User: Which surface of the bacterial flagellar protein FliS does this nanobody cover?

FliS sequence: MNIAFARNEYTNTKTNSLSSKAENFEAISFALDQLLNSMQGLRETSDIEQKDSCFEKSLTSIYFLQKCLDFEAGGELAKNLFRVYEFSRQAVLDFVLREKGSENMDKSIEYVTLIKEGWTEIESSL

Starting nanobody: QVQLQESGGGLVQAGGSLRLSCAASGSISDSDTAGWYRQAPGKQREFVAISYRGATKYAGSVKGRFTISRDNAKNTVYLQMNSLEPEDTAVYYCNVQQGSDMYWGQGTQVTVSA

Structure prediction before any mutation:
């Protein structure tokens, strides 16, 4: 997934985002950072308390990011982002609850990093 | 397509118990993810409990007090909430994921008075 793909997905979503007063570039940027940091934390920590915290933050962030997608306005691009976040959820669940799928965690971290880089570039040009 | 309907919310005094139910309009199996999330006023929706392939996990704030369970024969997901505290006040949402399809309920209000 490249930066142009991530920019297109969130540009469409932003244009037709929910009318909620909480939606903005900062909230989505925070959720992307939290998801990335928590997935990396899951890969790196042996501390059970920190691992539980990272697990909770991963799921909460994925939920928020999927909720921000506008399928009516975003169409196929919003569906592609939804699938990336679904892949991330599955990777986190398998890693934490089934103790497998480290390769998929690494791929998920890569995809979310690309999305975050694309989002940061859009945010700075607004 | 799966529709989810929560029930069992309401007003309860601190220390009390409630059992939330989430009826699914279609079949659910152990390979499907089922969970509960909650949203307090002015806060983001947060994870509460999840059931996935025979494993369960809870948010630290509810561990030991809440129990997720499911009855796949009845296509129903439950959240037993014991020793409720005012901080548990929120709208509780049921979630089911079947492959790439994700379903949410409309939510049920839980209010815990001091």
């Amino acid at each position: 997934m490249n930066i142009a793909f991530a920019r297109n997905e969130y540009t469409n979503t932003k244009t037709n985002s929910l009318s909620s007063k909480a939606e903005n570039f900062e909230a989505i940027s925070f959720a992307l950072d939290q998801l990335l940091n928590s997935m990396q934390g899951l890969r790196e920590t042996s501390d059970i308390e920190q691992k539980d915290s990272c697990f909770e933050k991963s799921l909460t962030s994925i939920y928020f990011l999927q909720k921000c997608l506008d399928f009516e306005a975003g169409g196929e691009l919003a569906k592609n982002l939804f699938r990336v976040y679904e892949f991330s959820r599955q990777a986190v669940l398998d890693f934490v609850l089934r103790e497998k799928g480290s390769e998929n965690m690494d791929k998920s971290i890569e995809y979310v990093t690309l999305i975050k880089e694309g989002w940061t570039e859009i945010e700075s040009s607004l | 397509q799966v529709q989810l309907q929560e029930s069992g919310g309401g007003l309860v005094q601190a220390g009390g118990s409630l059992r939330l139910s989430c009826a699914a309009s279609g079949s659910i199996s152990d390979s499907d993810t089922a969970g509960w999330y909650r949203q307090a006023p002015g806060k983001q929706r947060e994870f509460v409990a999840i059931s996935y392939r025979g494993a369960t996990k809870y948010a630290g704030s509810v561990k030991g007090r809440f129990t997720i369970s499911r009855d796949n024969a009845k296509n129903t997901v439950y959240l037993q909430m014991n020793s409720l505290e005012p901080e548990d006040t929120a709208v509780y949402y049921c979630n089911v994921q079947q492959g790439s399809d994700m379903y949410w309920g409309q939510g049920t209000q839980v209010t815990v008075s001091a």

Advisor: It covers a helical face where the hydrophobic F55, L59, Y63, L93 and L97 lie among charged residues such as D52, E86, R89, D94 and R98. The nanobody meets it with CDR2, CDR3 and part of its framework. Numbering runs sequentially along each chain rather than by an antibody scheme. The structures, and every verdict on whether binding strengthens, weakens or holds, come from computation rather than measurement.

User: The starting design is the current lead. Its A55 in CDR2 rests on target L97, and its Q97 in CDR3 hydrogen-bonds to target E86 and R89. What does A55M/Q97R do?

Advisor: Predicted affinity falls, and no reliable binding arrangement emerges. Both side chains grow, so crowding is possible, but neither can be singled out.

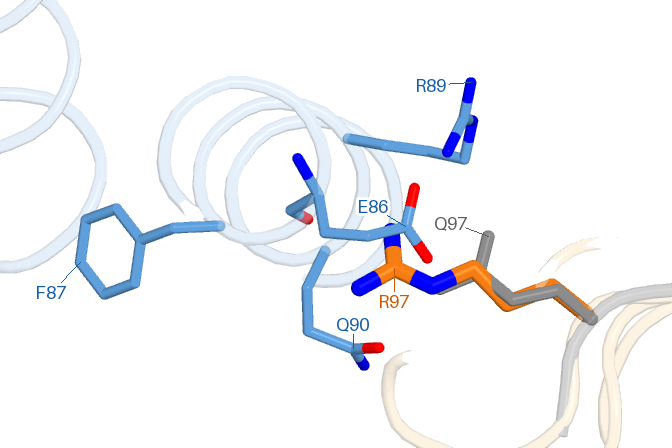
Q97R is overlaid on the starting pose near target E86 and R89, with the old side chain gray, the new one orange and target residues blue. The close-ups each come from a single predicted structure, whose polar contacts are dashed; a bond that most other predictions lack is treated as absent in the text.

User: In CDR3, S100 grazes target F82 and E86, while D101 has no lasting contact. How does S100T/D101N fare?

Advisor: Predicted affinity holds about steady, and the lead stays. T100 grazes the same residues and N101 finds no partner, so both appear peripheral in this pose.

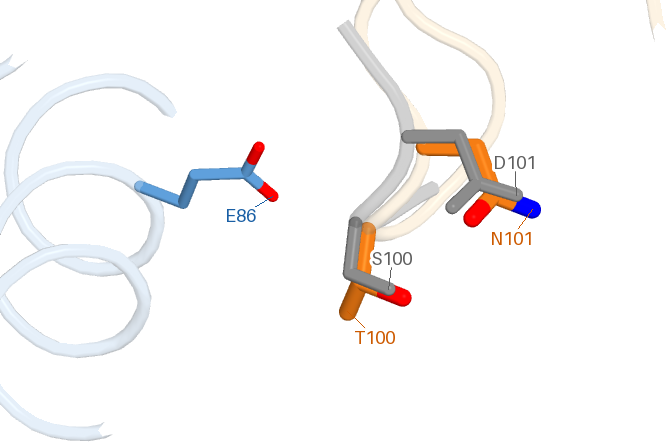
S100T/D101N is shown with target E86.

User: What about Q97R alone, replacing the glutamine that bonds to target E86 and R89?

Advisor: There is little change in predicted affinity, so it is not kept. The arginine forms a salt bridge with target E86 and a hydrogen bond to Q66, but lies against the like-charged R89, which may cancel the benefit. This suggests that A55M, alone or in combination, caused the earlier drop.

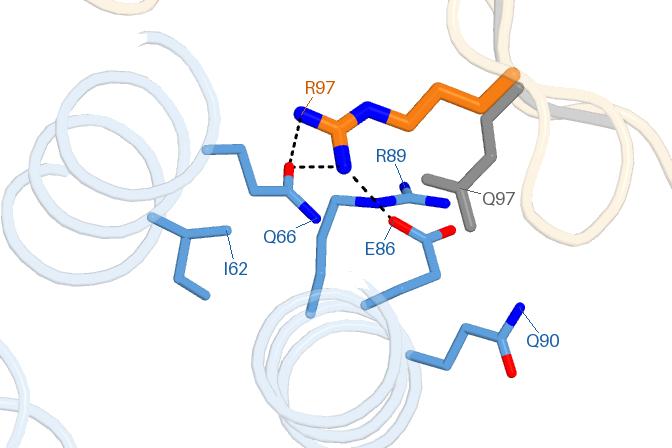
Q97R is shown among target Q66, E86 and R89.

User: Y52 in CDR2 hydrogen-bonds to target Q90 and D94 and lies against L93, L97 and R98. G99 in CDR3 just brushes target E86. What happens with Y52H/G99K?

Advisor: Predicted affinity falls, and the model cannot place the nanobody with confidence. Histidine may lack tyrosine's reach, or the loop may need glycine's flexibility.

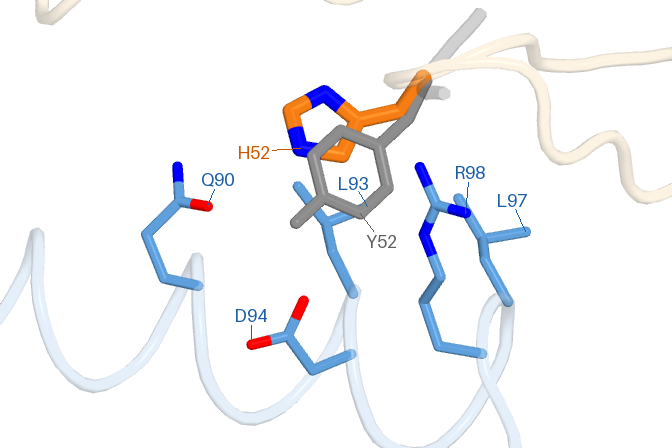
Y52H is shown beside target Q90, L93, D94 and R98.

User: In CDR2, I50 sits against target F55 and L93, and A55 against target L97. And I50L/A55L?

Advisor: The variant loses predicted affinity and has no dependable pose. Both changes are hydrophobic, so shape is the likelier problem. Binder position 55 may have little room, though I50L could also contribute.

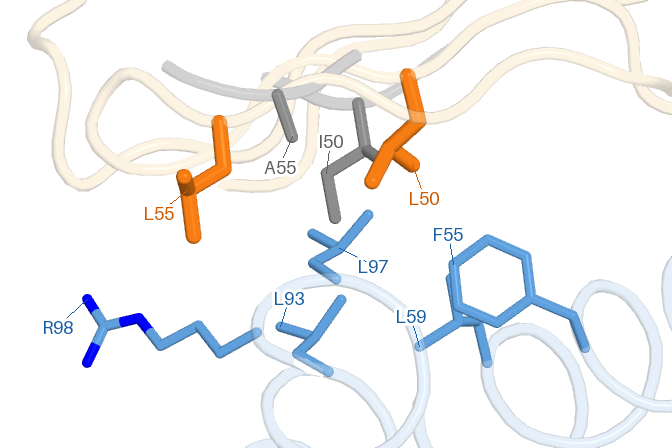
I50L/A55L is shown with target F55, L93 and L97.

User: Y52P/Y58V replaces the tyrosine bonded to target Q90 and D94, plus a CDR2 tyrosine that skims target E56. What follows?

Advisor: Predicted affinity falls, leaving the pose uncertain. Proline removes the side-chain hydrogen bonds and constrains the backbone, which could distort CDR2. The share due to Y58V is unknown.

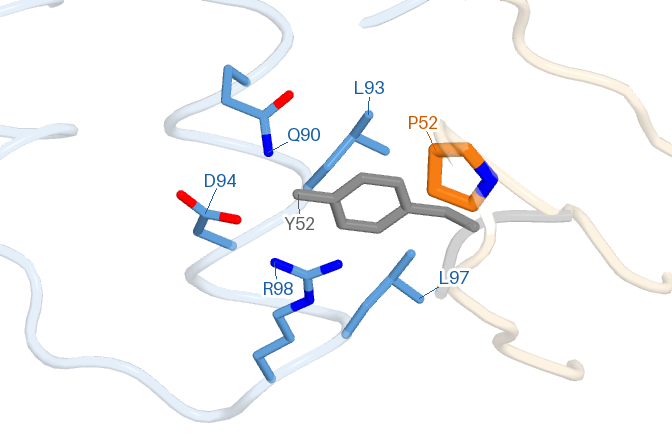
Y52P is shown near target Q90, D94 and R98.

User: K57 in CDR2 forms a salt bridge with target D52 and lies along F55, V96 and L97. How about Y52S/K57R, which also replaces the tyrosine over target L93?

Advisor: Again predicted affinity falls, without a trustworthy pose. Serine gives up most of the ring's surface, and arginine keeps the charge but has a broader tip. Either might be responsible.

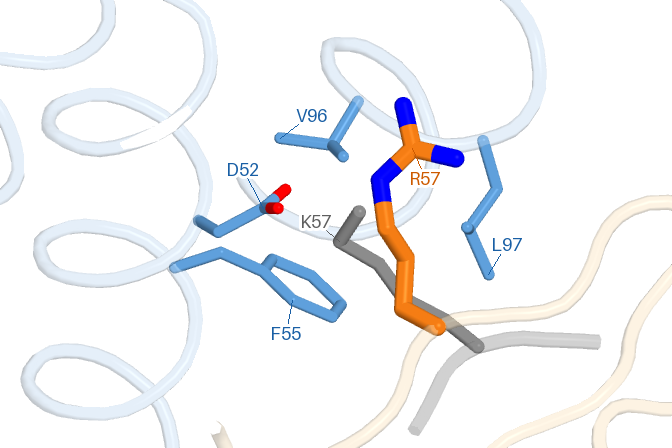
K57R is shown with target D52, F55, V96 and L97.

User: T33 in CDR1 makes only glancing contact with target L93. What does T33V do?

Advisor: Predicted affinity is essentially unchanged, and the lead stands. Valine settles against target L93, but the nanobody shifts and its Y52 loses the hydrogen bonds to Q90 and D94. The gains and losses seem to balance.

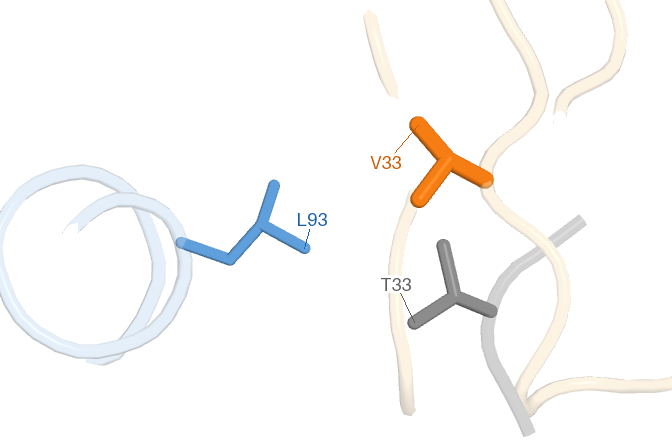
T33V is shown next to target L93.

User: And K57F, replacing the lysine that pairs with target D52 and lies on V96 and L97?

Advisor: This one lowers predicted affinity, with no convincing placement. Lysine offers a flexible nonpolar stem to the hydrophobic patch and a charged tip to the aspartate. A rigid, neutral ring probably cannot serve both.

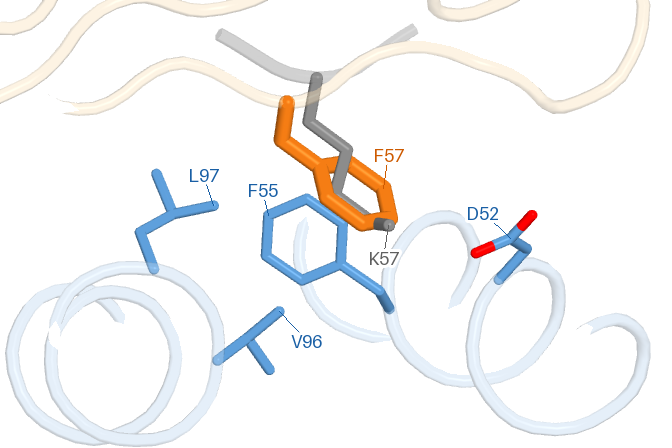
K57F is shown among target D52, F55, V96 and L97.

User: Y52 bonds to target Q90 and D94, and A59 in CDR2 lightly touches target E56. What comes of Y52F/A59S?

Advisor: Predicted affinity falls, and the pose is unresolved. Phenylalanine lacks the hydroxyl, which may matter in this arrangement, but A59S cannot be excluded as the cause.

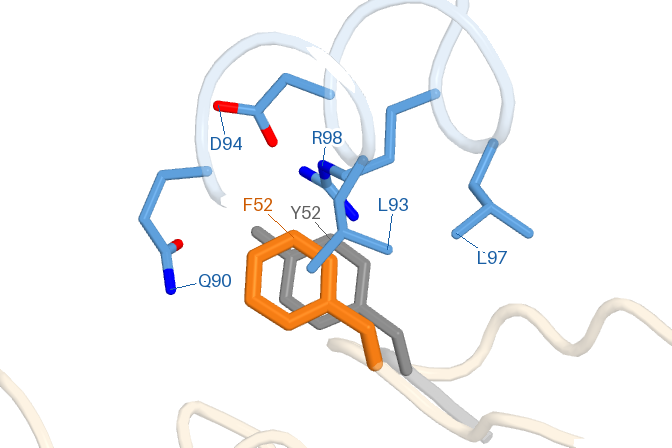
Y52F is shown beside target Q90, L93 and D94.

User: Y52D/Y58D replaces the tyrosine spanning target Q90 to R98 and the one skimming target E56. What is the result?

Advisor: Predicted affinity rises sharply, and this becomes the current lead. The binder's new D52 touches target L93 and makes a salt bridge and a backbone hydrogen bond with R98, while D58 has no stable contact. The pose shifts, bringing framework F47 onto the target's own D52 and letting T33 bond to target R89. Pairing with R98 plausibly helps, but the two replacements are not separated.

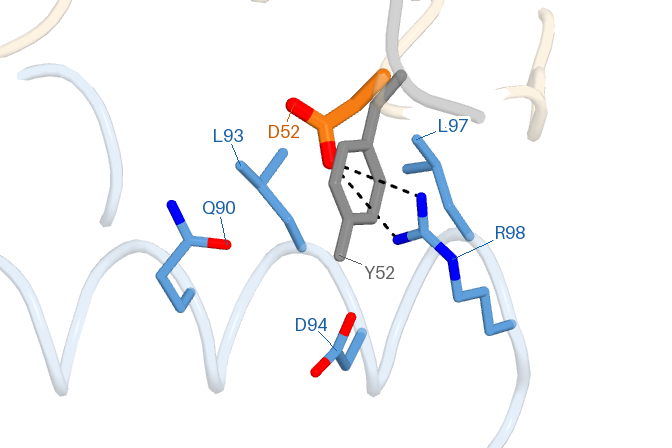
Y52D is shown with target L93, D94 and R98.

User: In this lead, I50 rests on target F55 and A59 grazes target D52. What about I50S/A59K?

Advisor: Predicted affinity falls steeply, and no credible pose remains. Serine probably leaves the target's F55 poorly covered, although the long lysine could also interfere.

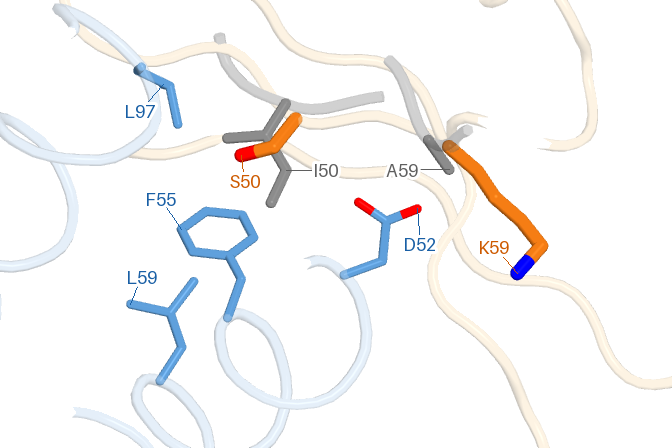
I50S/A59K is shown near target D52, F55 and L59.

User: The binder's D52 touches target L93 and pairs with R98. How does D52L fare?

Advisor: There is a large fall in predicted affinity, with no reliable placement. Leucine cannot form the salt bridge, and its hydrophobic surface apparently does not compensate.

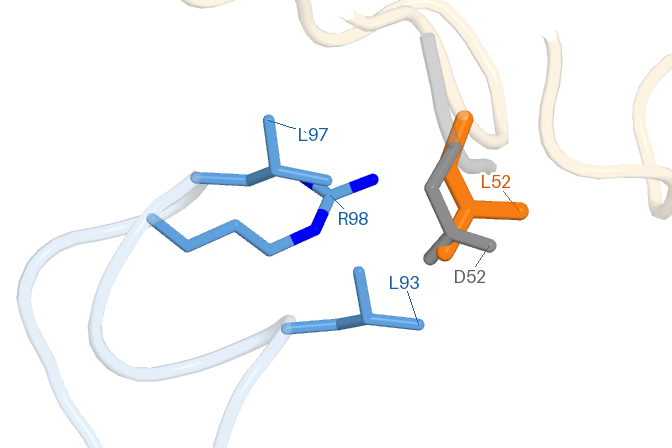
D52L is shown beside target L93, L97 and R98.

User: And D52W, replacing that same partner of target R98?

Advisor: Predicted affinity rises, making this the current lead. Tryptophan spreads over target L93, D94 and R98, while binder T33 gains contact with L93 and I50 with L97. This comes despite the loss of polar links from binder T33 to R89 and from binder R53 to Q90 and D94. The salt bridge to R98 thus seems dispensable when a broad ring covers the site, which leucine cannot do.

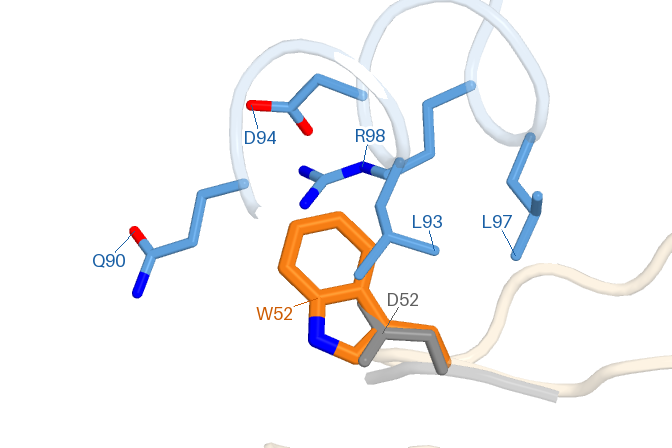
D52W is shown among target L93, D94 and R98.

User: K57 still pairs with target D52 and lies on V96 and L97, while M102 in CDR3 leans on target Y63. What does K57I/M102V do?

Advisor: Predicted affinity falls. V102 still meets target Y63, but I57 keeps only the contact with L97, and the new packing by binder T33 and I50 disappears. Losing lysine's reach and charge is a likely cause, consistent with K57F.

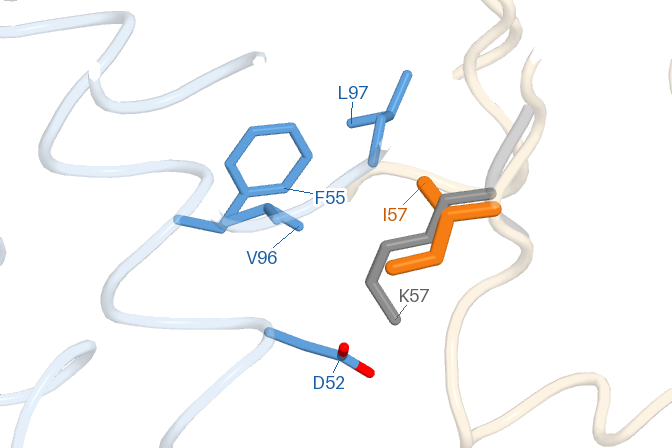
K57I is shown with target D52, V96 and L97.

User: I50 now contacts target F55 and L97, and its neighbor S51 brushes L97. What happens with I50T/S51G?

Advisor: The variant drops in predicted affinity. T50 holds on to target F55 but loses L97, and G51 remains marginal. A smaller, more polar side chain probably suits this hydrophobic patch less well, and glycine may loosen the loop.

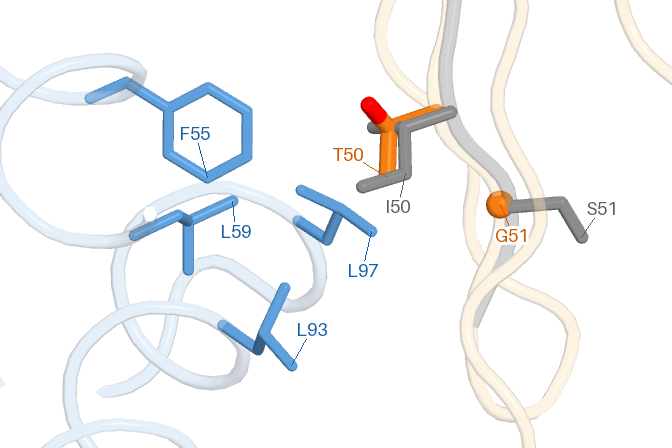
I50T/S51G is shown near target F55, L93 and L97.

User: T33 rests on target L93, and binder Q97 now only skims target Y63 and R89. How about T33V/Q97W?

Advisor: Predicted affinity rises, and both replacements enter the current lead. W97 nestles against target L59, I62, Y63 and R89, and binder M102 gains a backbone hydrogen bond to Y63. V33 only grazes R89 and L93. The tryptophan looks like the main contributor, filling a largely hydrophobic site, though it is not tested alone.

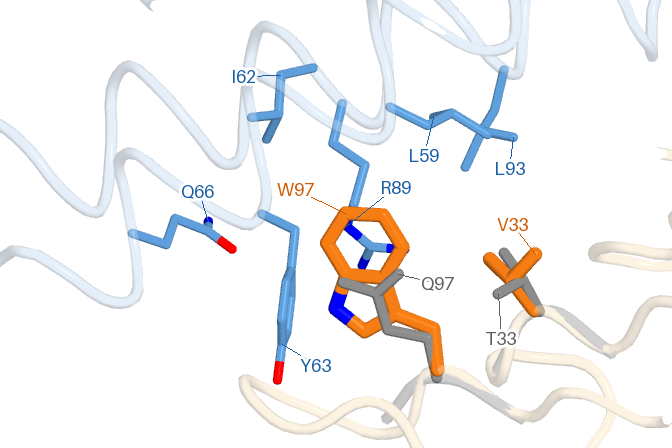
T33V/Q97W is shown among target L59, I62, Y63, R89 and L93.

User: S51 brushes target L97, and W97 contacts target L59, I62, Y63 and R89. What follows from S51I/W97F?

Advisor: Predicted affinity falls a long way. F97 retains only target Y63, I51 makes no lasting contact, and binder M102 loses its backbone bond. The smaller ring seems unable to span the site, although S51I may also disturb CDR2.

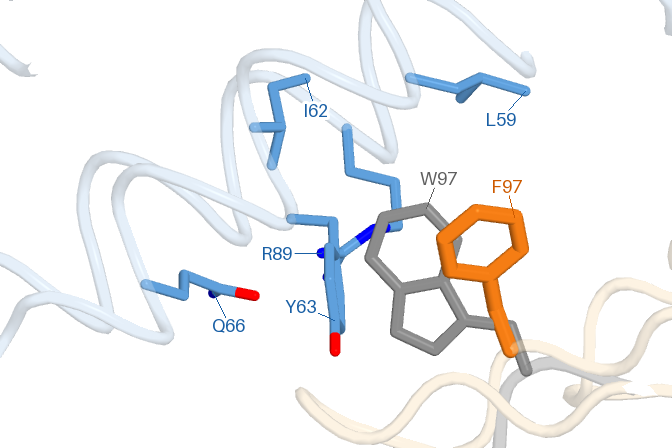
W97F is shown with target L59, I62, Y63 and R89.

User: R53 in CDR2 sits near the like-charged target R98. What does R53T do?

Advisor: Predicted affinity stays about level, so the lead is retained. Threonine removes the like-charge pairing and scarcely touches R98, but binder K57 loses its salt bridge to target D52. The effects may offset each other.

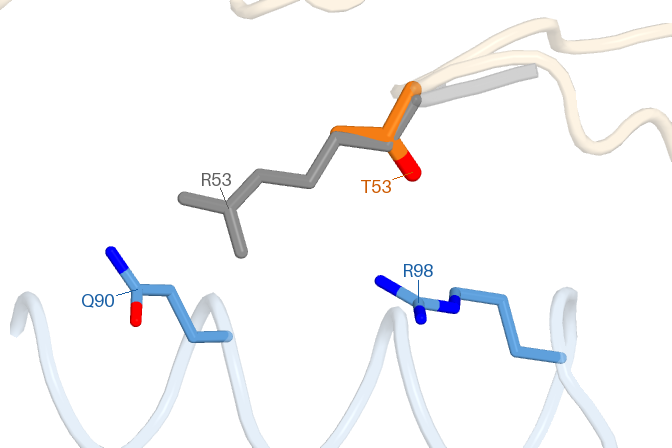
R53T is shown beside target Q90 and R98.

User: Which design comes out best overall?

Advisor: It is T33V/Y52W/Y58D/Q97W relative to the start, with much higher predicted affinity and a confidently modelled interface.

Final nanobody: QVQLQESGGGLVQAGGSLRLSCAASGSISDSDVAGWYRQAPGKQREFVAISWRGATKDAGSVKGRFTISRDNAKNTVYLQMNSLEPEDTAVYYCNVWQGSDMYWGQGTQVTVSA

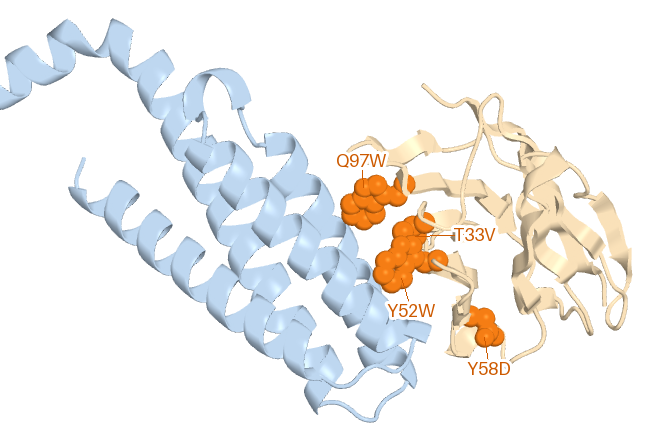
The final complex shows the target in pale blue, the binder in pale orange and the side chains that differ from the start as orange spheres.

User: What does this target want from a binder?

Advisor: The predictions favor broad rings at two sites: binder W52 over target Q90, L93, D94 and R98, and binder W97 against target L59, I62, Y63 and R89. Aspartate at binder position 52 also does well by pairing with R98. Both it and the tryptophan are seen only alongside Y58D, whose own contribution is unknown.

They also favor hydrophobic cover for target F55 from binder F47 and I50, a small residue at binder position 55 beside target L97, and lysine at binder position 57 to cross V96 and L97 and reach target D52. CDR3 completes the interface, with M102 on target Y63 and D101 paired with target K67.

The clearest things to avoid are leucine at binder position 52 and phenylalanine at 57. Paired replacements also caution against polar residues at 50, bulk at 55 and a smaller ring at 97.